Interviewer: The target is the DNA repair and recombination protein RadB from Methanoculleus marisnigri.

Target sequence: MKTDRVSTGSTAFDDLLGGGLERRAITQIYGEPASGKSTLCLMAAVATLRAGNSVVYIDTEGFSVERFTQIAGENAGTLADRLYLFEPLDFAQQGTMIADAEGLLKNGHAPVGLLVMDSATALYRTELDLGREAIRKLSHHMIKLLGLAKKYDIPVLITNQIYMDVERDRVAGLGGTALEHLSKAIIRLEKKDSARRAMLRKHRSRPEGLSFDFTITEDGIRTV

Starting minibinder sequence: GIFENLERRIRKLMAAGLFDIEETGRRPAEITYRARDNETGRVFDVTIVIAPEGILLANSRDWEAAKRLVKALRPARR

Computed backbone of the complex, before any changes:
Amino acid sequence: MKTDRVSTGSTAFDDLLGGGLERRAITQIYGEPASGKSTLCLMAAVATLRAGNSVVYIDTEGFSVERFTQIAGENAGTLADRLYLFEPLDFAQQGTMIADAEGLLKNGHAPVGLLVMDSATALYRTELDLGREAIRKLSHHMIKLLGLAKKYDIPVLITNQIYMDVERDRVAGLGGTALEHLSKAIIRLEKKDSARRAMLRKHRSRPEGLSFDFTITEDGIRTV
Amino acid sequence: GIFENLERRIRKLMAAGLFDIEETGRRPAEITYRARDNETGRVFDVTIVIAPEGILLANSRDWEAAKRLVKALRPARR
Repeated sequence: MKTDRVSTGSTAFDDLLGGGLERRAITQIYGEPASGKSTLCLMAAVATLRAGNSVVYIDTEGFSVERFTQIAGENAGTLADRLYLFEPLDFAQQGTMIADAEGLLKNGHAPVGLLVMDSATALYRTELDLGREAIRKLSHHMIKLLGLAKKYDIPVLITNQIYMDVERDRVAGLGGTALEHLSKAIIRLEKKDSARRAMLRKHRSRPEGLSFDFTITEDGIRTV
Repeated sequence: GIFENLERRIRKLMAAGLFDIEETGRRPAEITYRARDNETGRVFDVTIVIAPEGILLANSRDWEAAKRLVKALRPARR
């Protein structure tokens, strides 16, 4: 049996998560713009590519080839050959591309070892005028992702934007309890002056509140 | 529409002199504002989103100033 964790490409994030990204589960990262969400997604993708697996990467945030190359280093071109990038233009297309990703997960030739969705909620946000219909569709996307994670024995990594709830005076990610319930692990990234902080907000076996500080570097992150 | 409650709260804050707030953009379920907190003098941008889970404030580079606005937008306890 394989280990039940897949490295994020960072010893610090792996330690925070109890060894890395849990297979058959969704790990969620939420935080402010420029808090490091996309950097962590790229680092995890590169780590899986370096391990010899393929990556499915669904990106609504503007995939940066330059940033990928910085993190991947001189082997970026070879690694990129096993990165399957989907760039949905609207929320319906996001759903279609999640379904289409299953075809790639069935491939036994350099099998997919990680599915990344950066972000799960940017396009959902454009459909909020549909009310309950929008949240129902988002829940269906997350349930499909979890189903793929379980069926193909891989982790799923998603990102989400941070929001303040006006009525409840609290901070959370978009999508409410639907995304929180379906994510086995949740990390908050926050900006702290010239640095960043990662804080564990939910994990099945580790206490909430574990944290570390880091800076974003050319090739990833550096713990402070 | 779905913004009527939010817009009423915004007008109330401006009438009380607590914030100067200008709408800078609008989408079907969100409004972007430029705000000045008249106590601190801070100027900041916020987006307020009407979502199924509630009224949410997003996309602020100045979270501390945004927190003051969030508190001001909450209805008084009944």

Designer: Every structure and outcome here is predicted by computation rather than measured.

Interviewer: What does changing the binder's asparagine 59 to leucine do?

Designer: It brings a large predicted gain and becomes part of the parent sequence. On strand 4, Asn59 only grazes the target's Gln161, whereas leucine rests against Pro33, Gln161 and Tyr163. A nonpolar side chain probably suits the proline and tyrosine rings better than an amide does.

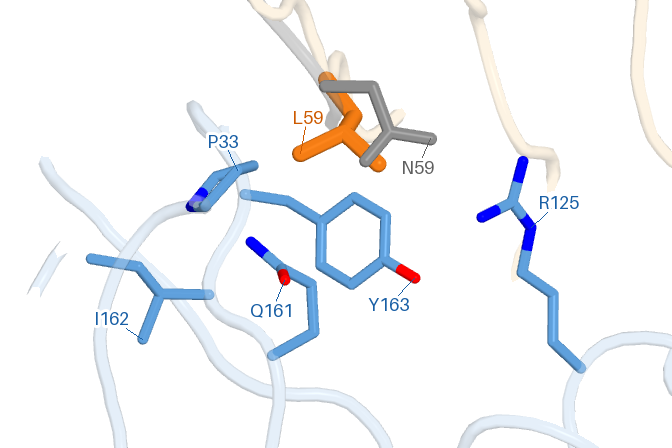
Asparagine 59 to leucine, with the old side chain gray, the new one orange, and target residues including Pro33, Gln161 and Tyr163 blue. Dashes in these pictures mark polar contacts in a single prediction; only those that persist from model to model count as bonds in the text.

Interviewer: And arginine 9 to histidine, in helix 1?

Designer: That ranks lower, so arginine stays. Its salt bridge to the target's Glu167 disappears, and histidine, shorter and mostly uncharged, finds no lasting partner.

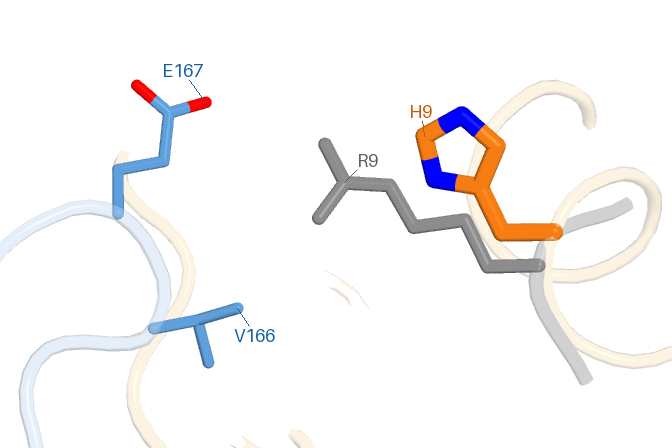
Arginine 9 to histidine, with target Val166 and Glu167.

Interviewer: The next step combines threonine 47 to alanine with arginine 77 to glycine.

Designer: The predicted effect is positive, and both are carried forward. Position 47, on strand 3, only brushes target Arg125 either way, and loop position 77 has no regular target contact. Elsewhere, binder Arg27 gains bonds to target Thr126 and Asp129, and the backbone of binder Ala29 also bonds to Asp129. The benefit may be indirect, and neither replacement can take sole credit.

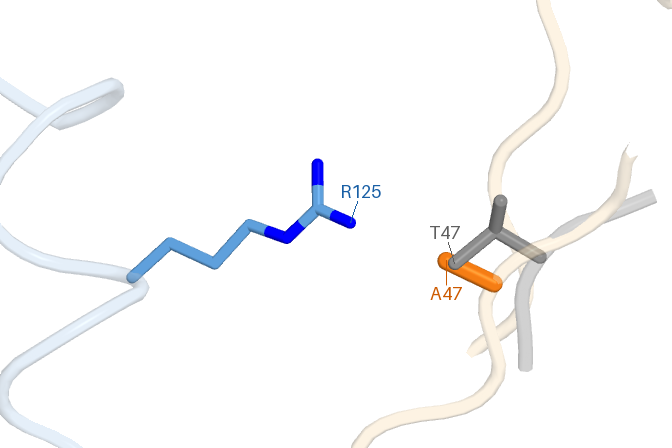
Threonine 47 to alanine, with target Arg125.

Interviewer: What about leucine 57 to tyrosine, on strand 4?

Designer: The ranking is about the same, and leucine remains. Both lie against target Tyr163 and Asp165. The larger ring also reaches Ala172, with no evident benefit.

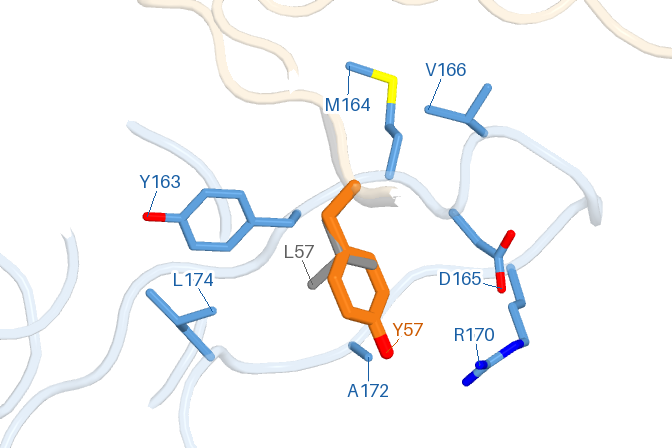
Leucine 57 to tyrosine, with target residues including Tyr163, Asp165 and Ala172.

Interviewer: Alanine 29 to asparagine?

Designer: This is a predicted loss. The loop residue still touches target Leu128 and Asp129, but its backbone hydrogen bond to Asp129 goes, as do the bonds from binder Arg27. The larger amide may disturb the loop's fit.

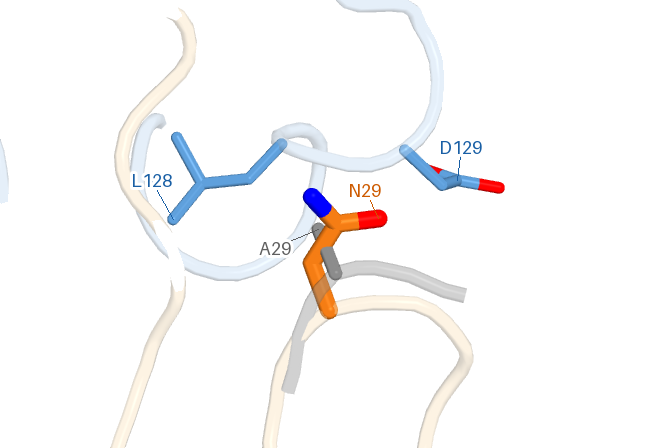
Alanine 29 to asparagine, with target Leu128 and Asp129.

Interviewer: How does alanine 47 to glutamine fare?

Designer: It is predicted to destabilize the complex. Glutamine hydrogen-bonds to target Arg125, which alanine hardly reaches, but binder residues 27 to 29 lose contacts with target Leu128 and Asp129. The new bond may not repay that cost.

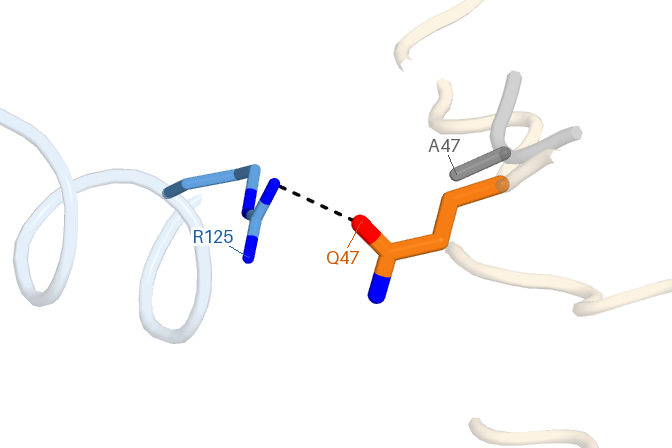
Alanine 47 to glutamine, with target Arg125.

Interviewer: And alanine 47 to threonine together with valine 49 to isoleucine?

Designer: The pair ranks lower. On strand 3, isoleucine keeps valine's contacts with target Leu128 and Tyr163 and adds Leu174, while threonine only skims Arg125. Binder Arg27 and Ala29 lose the bonds that appeared when Ala47 came in. That points toward threonine, but neither replacement is isolated.

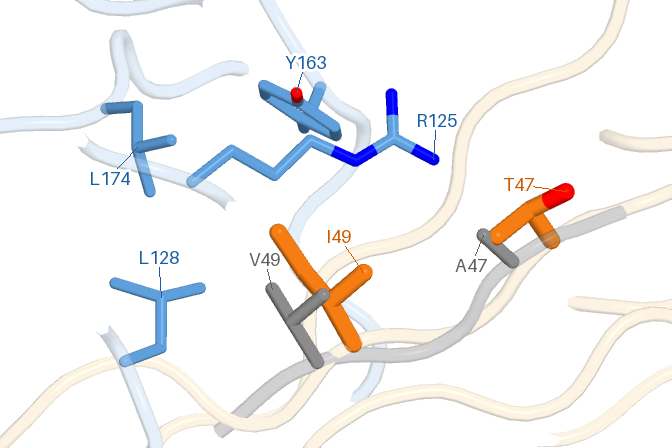
Valine 49 to isoleucine and alanine 47 to threonine, with target Arg125, Leu128, Tyr163 and Leu174.

Interviewer: What about arginine 9 to histidine with alanine 66 to tryptophan?

Designer: The predicted loss is large. Tryptophan, in helix 2, leans on target Met164, which alanine scarcely meets, but the salt bridge to target Glu167 is gone again. Histidine alone costs less in an earlier parent sequence, so the bulky ring probably adds a penalty.

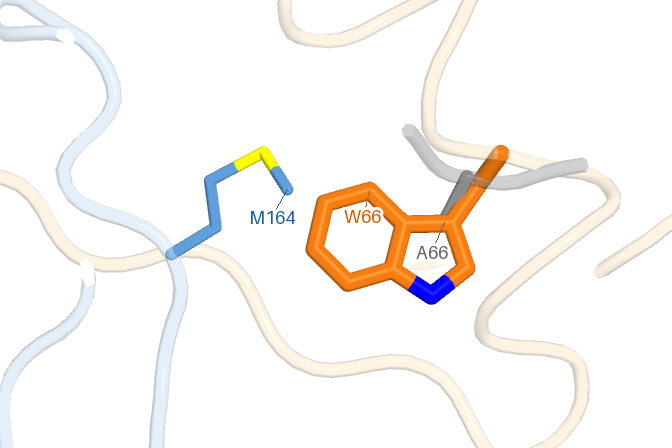
Alanine 66 to tryptophan, with target Met164.

Interviewer: Next, the binder's threonine 32 to glutamate and arginine 74 to glutamine.

Designer: The predicted effect is slightly negative. In its loop, Gln74 keeps hydrogen bonds to the backbone of target Asp165 and Arg168, but loses arginine's other contacts, including the Asp169 salt bridge. Binder position 32, on strand 2, gives up a faint contact with target Arg125. Either replacement could contribute.

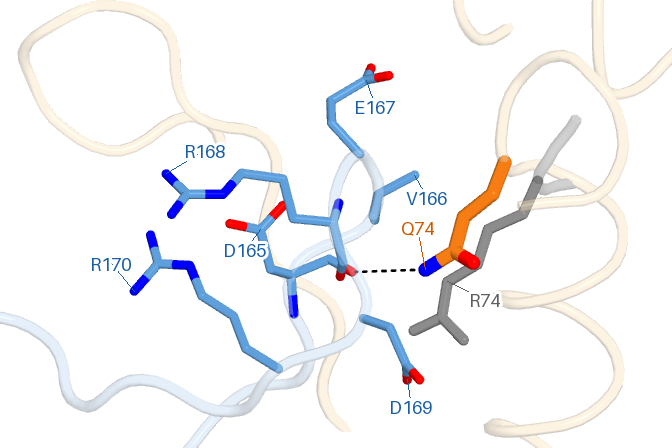
Arginine 74 to glutamine, with the target stretch from Asp165 to Arg170.

Interviewer: What happens with alanine 47 to aspartate?

Designer: It ranks about level, so alanine stays. Aspartate turns a marginal contact with target Arg125 into a salt bridge. The attraction may be offset by the cost of drawing charged groups out of water.

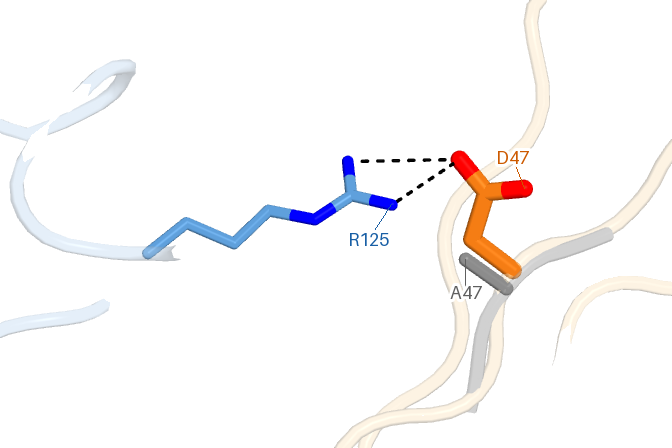
Alanine 47 to aspartate, with target Arg125.

Interviewer: And alanine 29 to serine?

Designer: The predicted effect is neutral, leaving the parent sequence as it is. Serine keeps alanine's contacts with target Leu128 and Asp129, backbone bond included, and adds a hydrogen bond to Asp129. Set beside asparagine, this suggests that small size matters here.

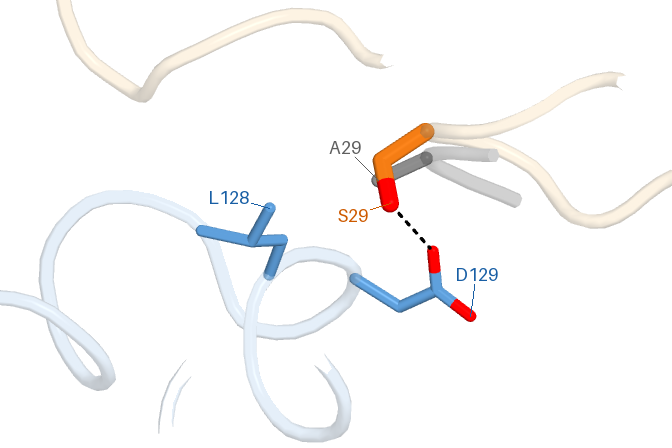
Alanine 29 to serine, with target Leu128 and Asp129.

Interviewer: Alanine 58 to glycine, on strand 4?

Designer: The ranking hardly moves, and alanine is retained. Both form a backbone-to-backbone hydrogen bond with target Met164, which needs no side chain.

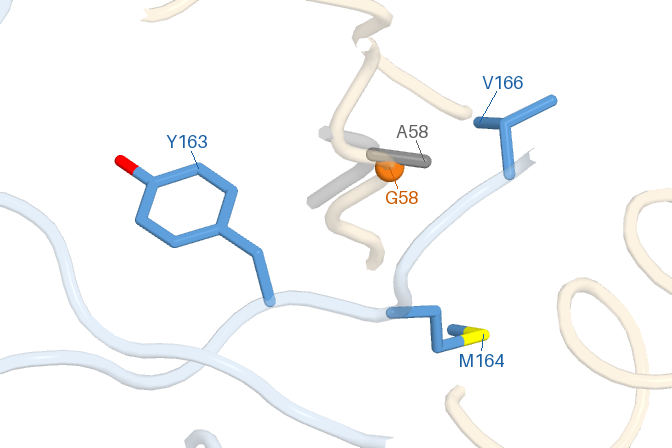
Alanine 58 to glycine, with target Tyr163, Met164 and Val166.

Interviewer: How about leucine 59 to phenylalanine?

Designer: It ranks far lower. The ring keeps target Tyr163 but trades Gln161 for Arg125 and Leu174. Binder Glu64 also comes near the like-charged target Glu32, and binder Arg27 loses its bonds. The ring seems to settle differently from leucine.

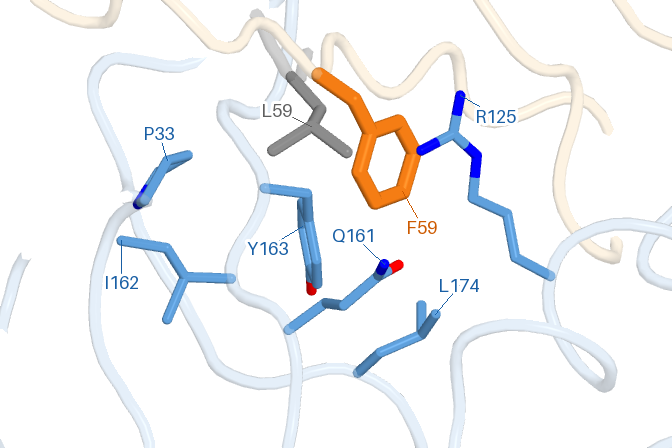
Leucine 59 to phenylalanine, with target residues including Arg125, Gln161, Tyr163 and Leu174.

Interviewer: And tryptophan 63 to phenylalanine, in helix 2?

Designer: There is no clear predicted gain or loss, so tryptophan stays. The smaller ring lets go of target Tyr163 and Val171 but still covers Glu32, Pro33, Ile162 and Met164, which appears sufficient.

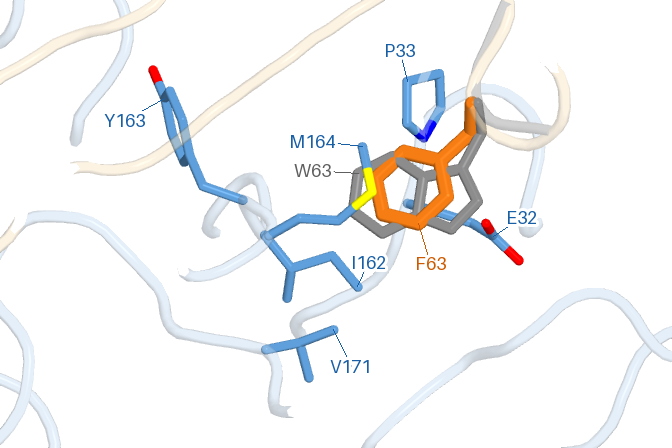
Tryptophan 63 to phenylalanine, with target residues including Glu32, Pro33, Ile162 and Met164.

Interviewer: What does proline 28 to glutamate do?

Designer: It leaves the ranking essentially unchanged and is not kept. This loop residue still sits against target Asp129 and gains a backbone hydrogen bond to it, but brings two negative charges together. The effects may cancel.

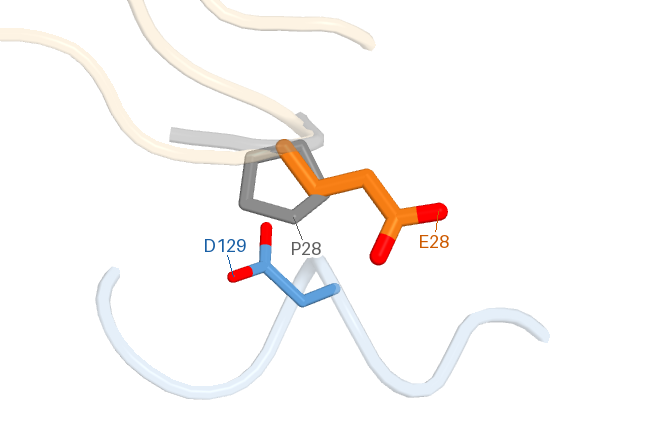
Proline 28 to glutamate, with target Asp129.

Interviewer: Leucine 59 to tyrosine?

Designer: It ranks alongside the parent sequence, which keeps leucine. Tyrosine holds target Gln161 and Tyr163, touches Pro33 and hydrogen-bonds to Gln161. Ring size alone therefore cannot explain phenylalanine's result; the hydroxyl may hold this ring where leucine sits.

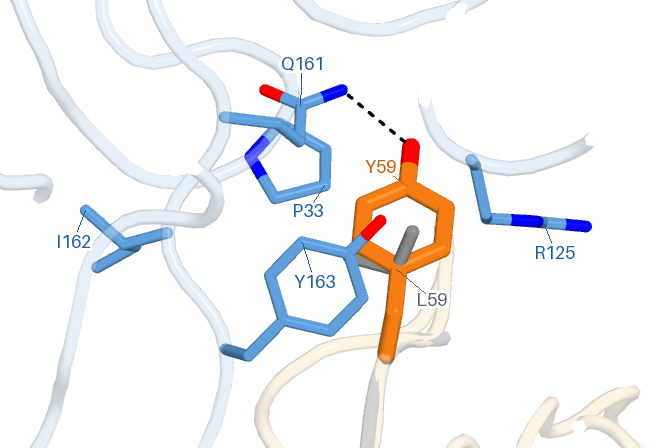
Leucine 59 to tyrosine, with target residues including Pro33, Gln161 and Tyr163.

Interviewer: And leucine 56 to phenylalanine, on the same strand?

Designer: That is predicted to destabilize the complex greatly. Leucine lies against target Val166 and pairs with its backbone. Phenylalanine loses both interactions and meets Tyr163, Asp165 and Leu174 as the binder shifts on the target. The ring probably cannot fit with that strand pairing intact.

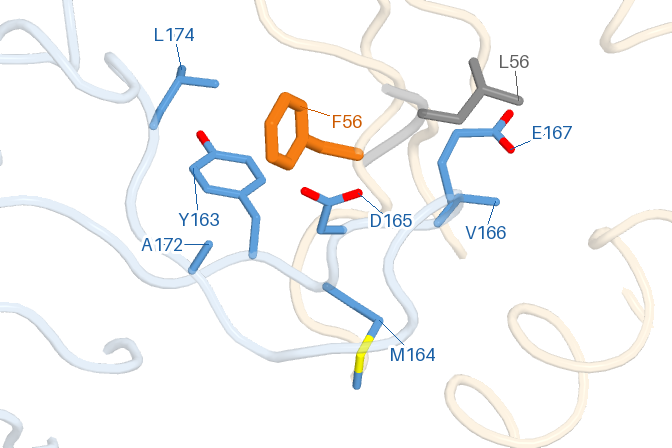
Leucine 56 to phenylalanine, with target residues including Tyr163, Asp165, Val166 and Leu174.

Interviewer: What about isoleucine 50 to valine, on strand 3?

Designer: This step gives a slight predicted gain and joins the parent sequence. Either residue only grazes target Leu128, so direct contact doesn't explain it. Binder Ile48 now meets target Val166, and binder Trp63 hydrogen-bonds to target Glu32, but each also happens in lower-ranking variants.

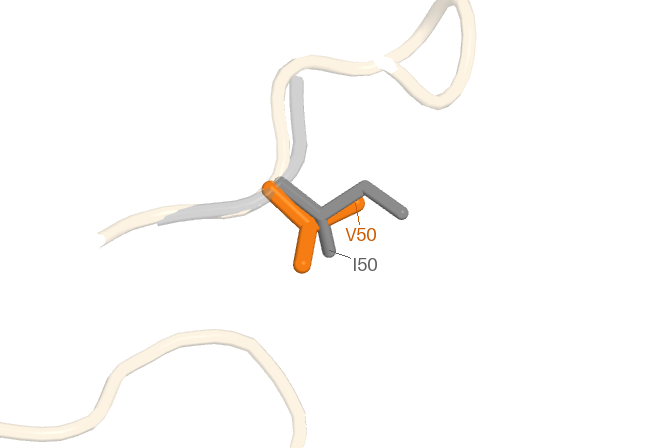
Isoleucine 50 to valine, with no target residue near enough to be drawn.

Interviewer: And arginine 61 to tryptophan?

Designer: The predicted effect is negative, so arginine remains. This loop position goes from no lasting contact to resting on target Pro33 and Ala34, but binder Arg27 and Ala29 lose their bonds to target Asp129. Gaining one patch may loosen another.

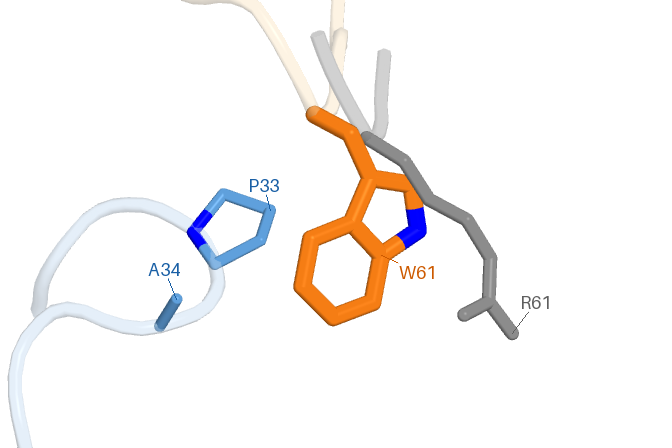
Arginine 61 to tryptophan, with target Pro33 and Ala34.

Interviewer: Which design ranks highest overall?

Designer: The one combining asparagine 59 to leucine, threonine 47 to alanine, arginine 77 to glycine and isoleucine 50 to valine. It ranks far higher than the start, and its interface is predicted with confidence.

Final sequence: GIFENLERRIRKLMAAGLFDIEETGRRPAEITYRARDNETGRVFDVAIVVAPEGILLALSRDWEAAKRLVKALRPAGR

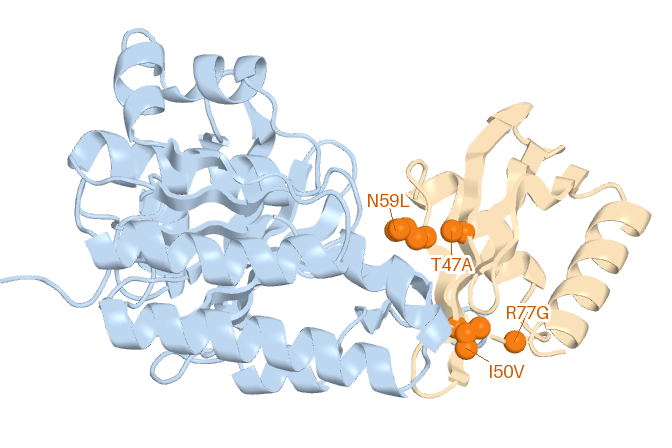
The whole final complex, with the target pale blue, the binder pale orange and the side chains that differ from the start as orange spheres.

Interviewer: So what does this target want from a binder?

Designer: The predictions favor a strand whose backbone, at binder positions 56 and 58, pairs with target Val166 and Met164. Around it they favor largely nonpolar side chains: leucine at 56, leucine or tyrosine at 57 and 59, and tryptophan or phenylalanine at 63. In the best model, binder Val49 also covers target Leu128 and Tyr163, and binder Val70 covers target Met164 and Val166.

At the edges they favor complementary charges, with binder Arg9, Arg27 and Arg74 facing target Glu167, Asp129 and Asp169 respectively, and binder Glu30 facing target Arg125. Alanine or serine suits binder position 29, and alanine or aspartate suits 47.

They disfavor phenylalanine at 56 or 59, asparagine at 29 or 59, histidine at 9, glutamine at 47, and tryptophan at 61 and probably 66. An added contact often brings no predicted gain, especially when it displaces existing ones.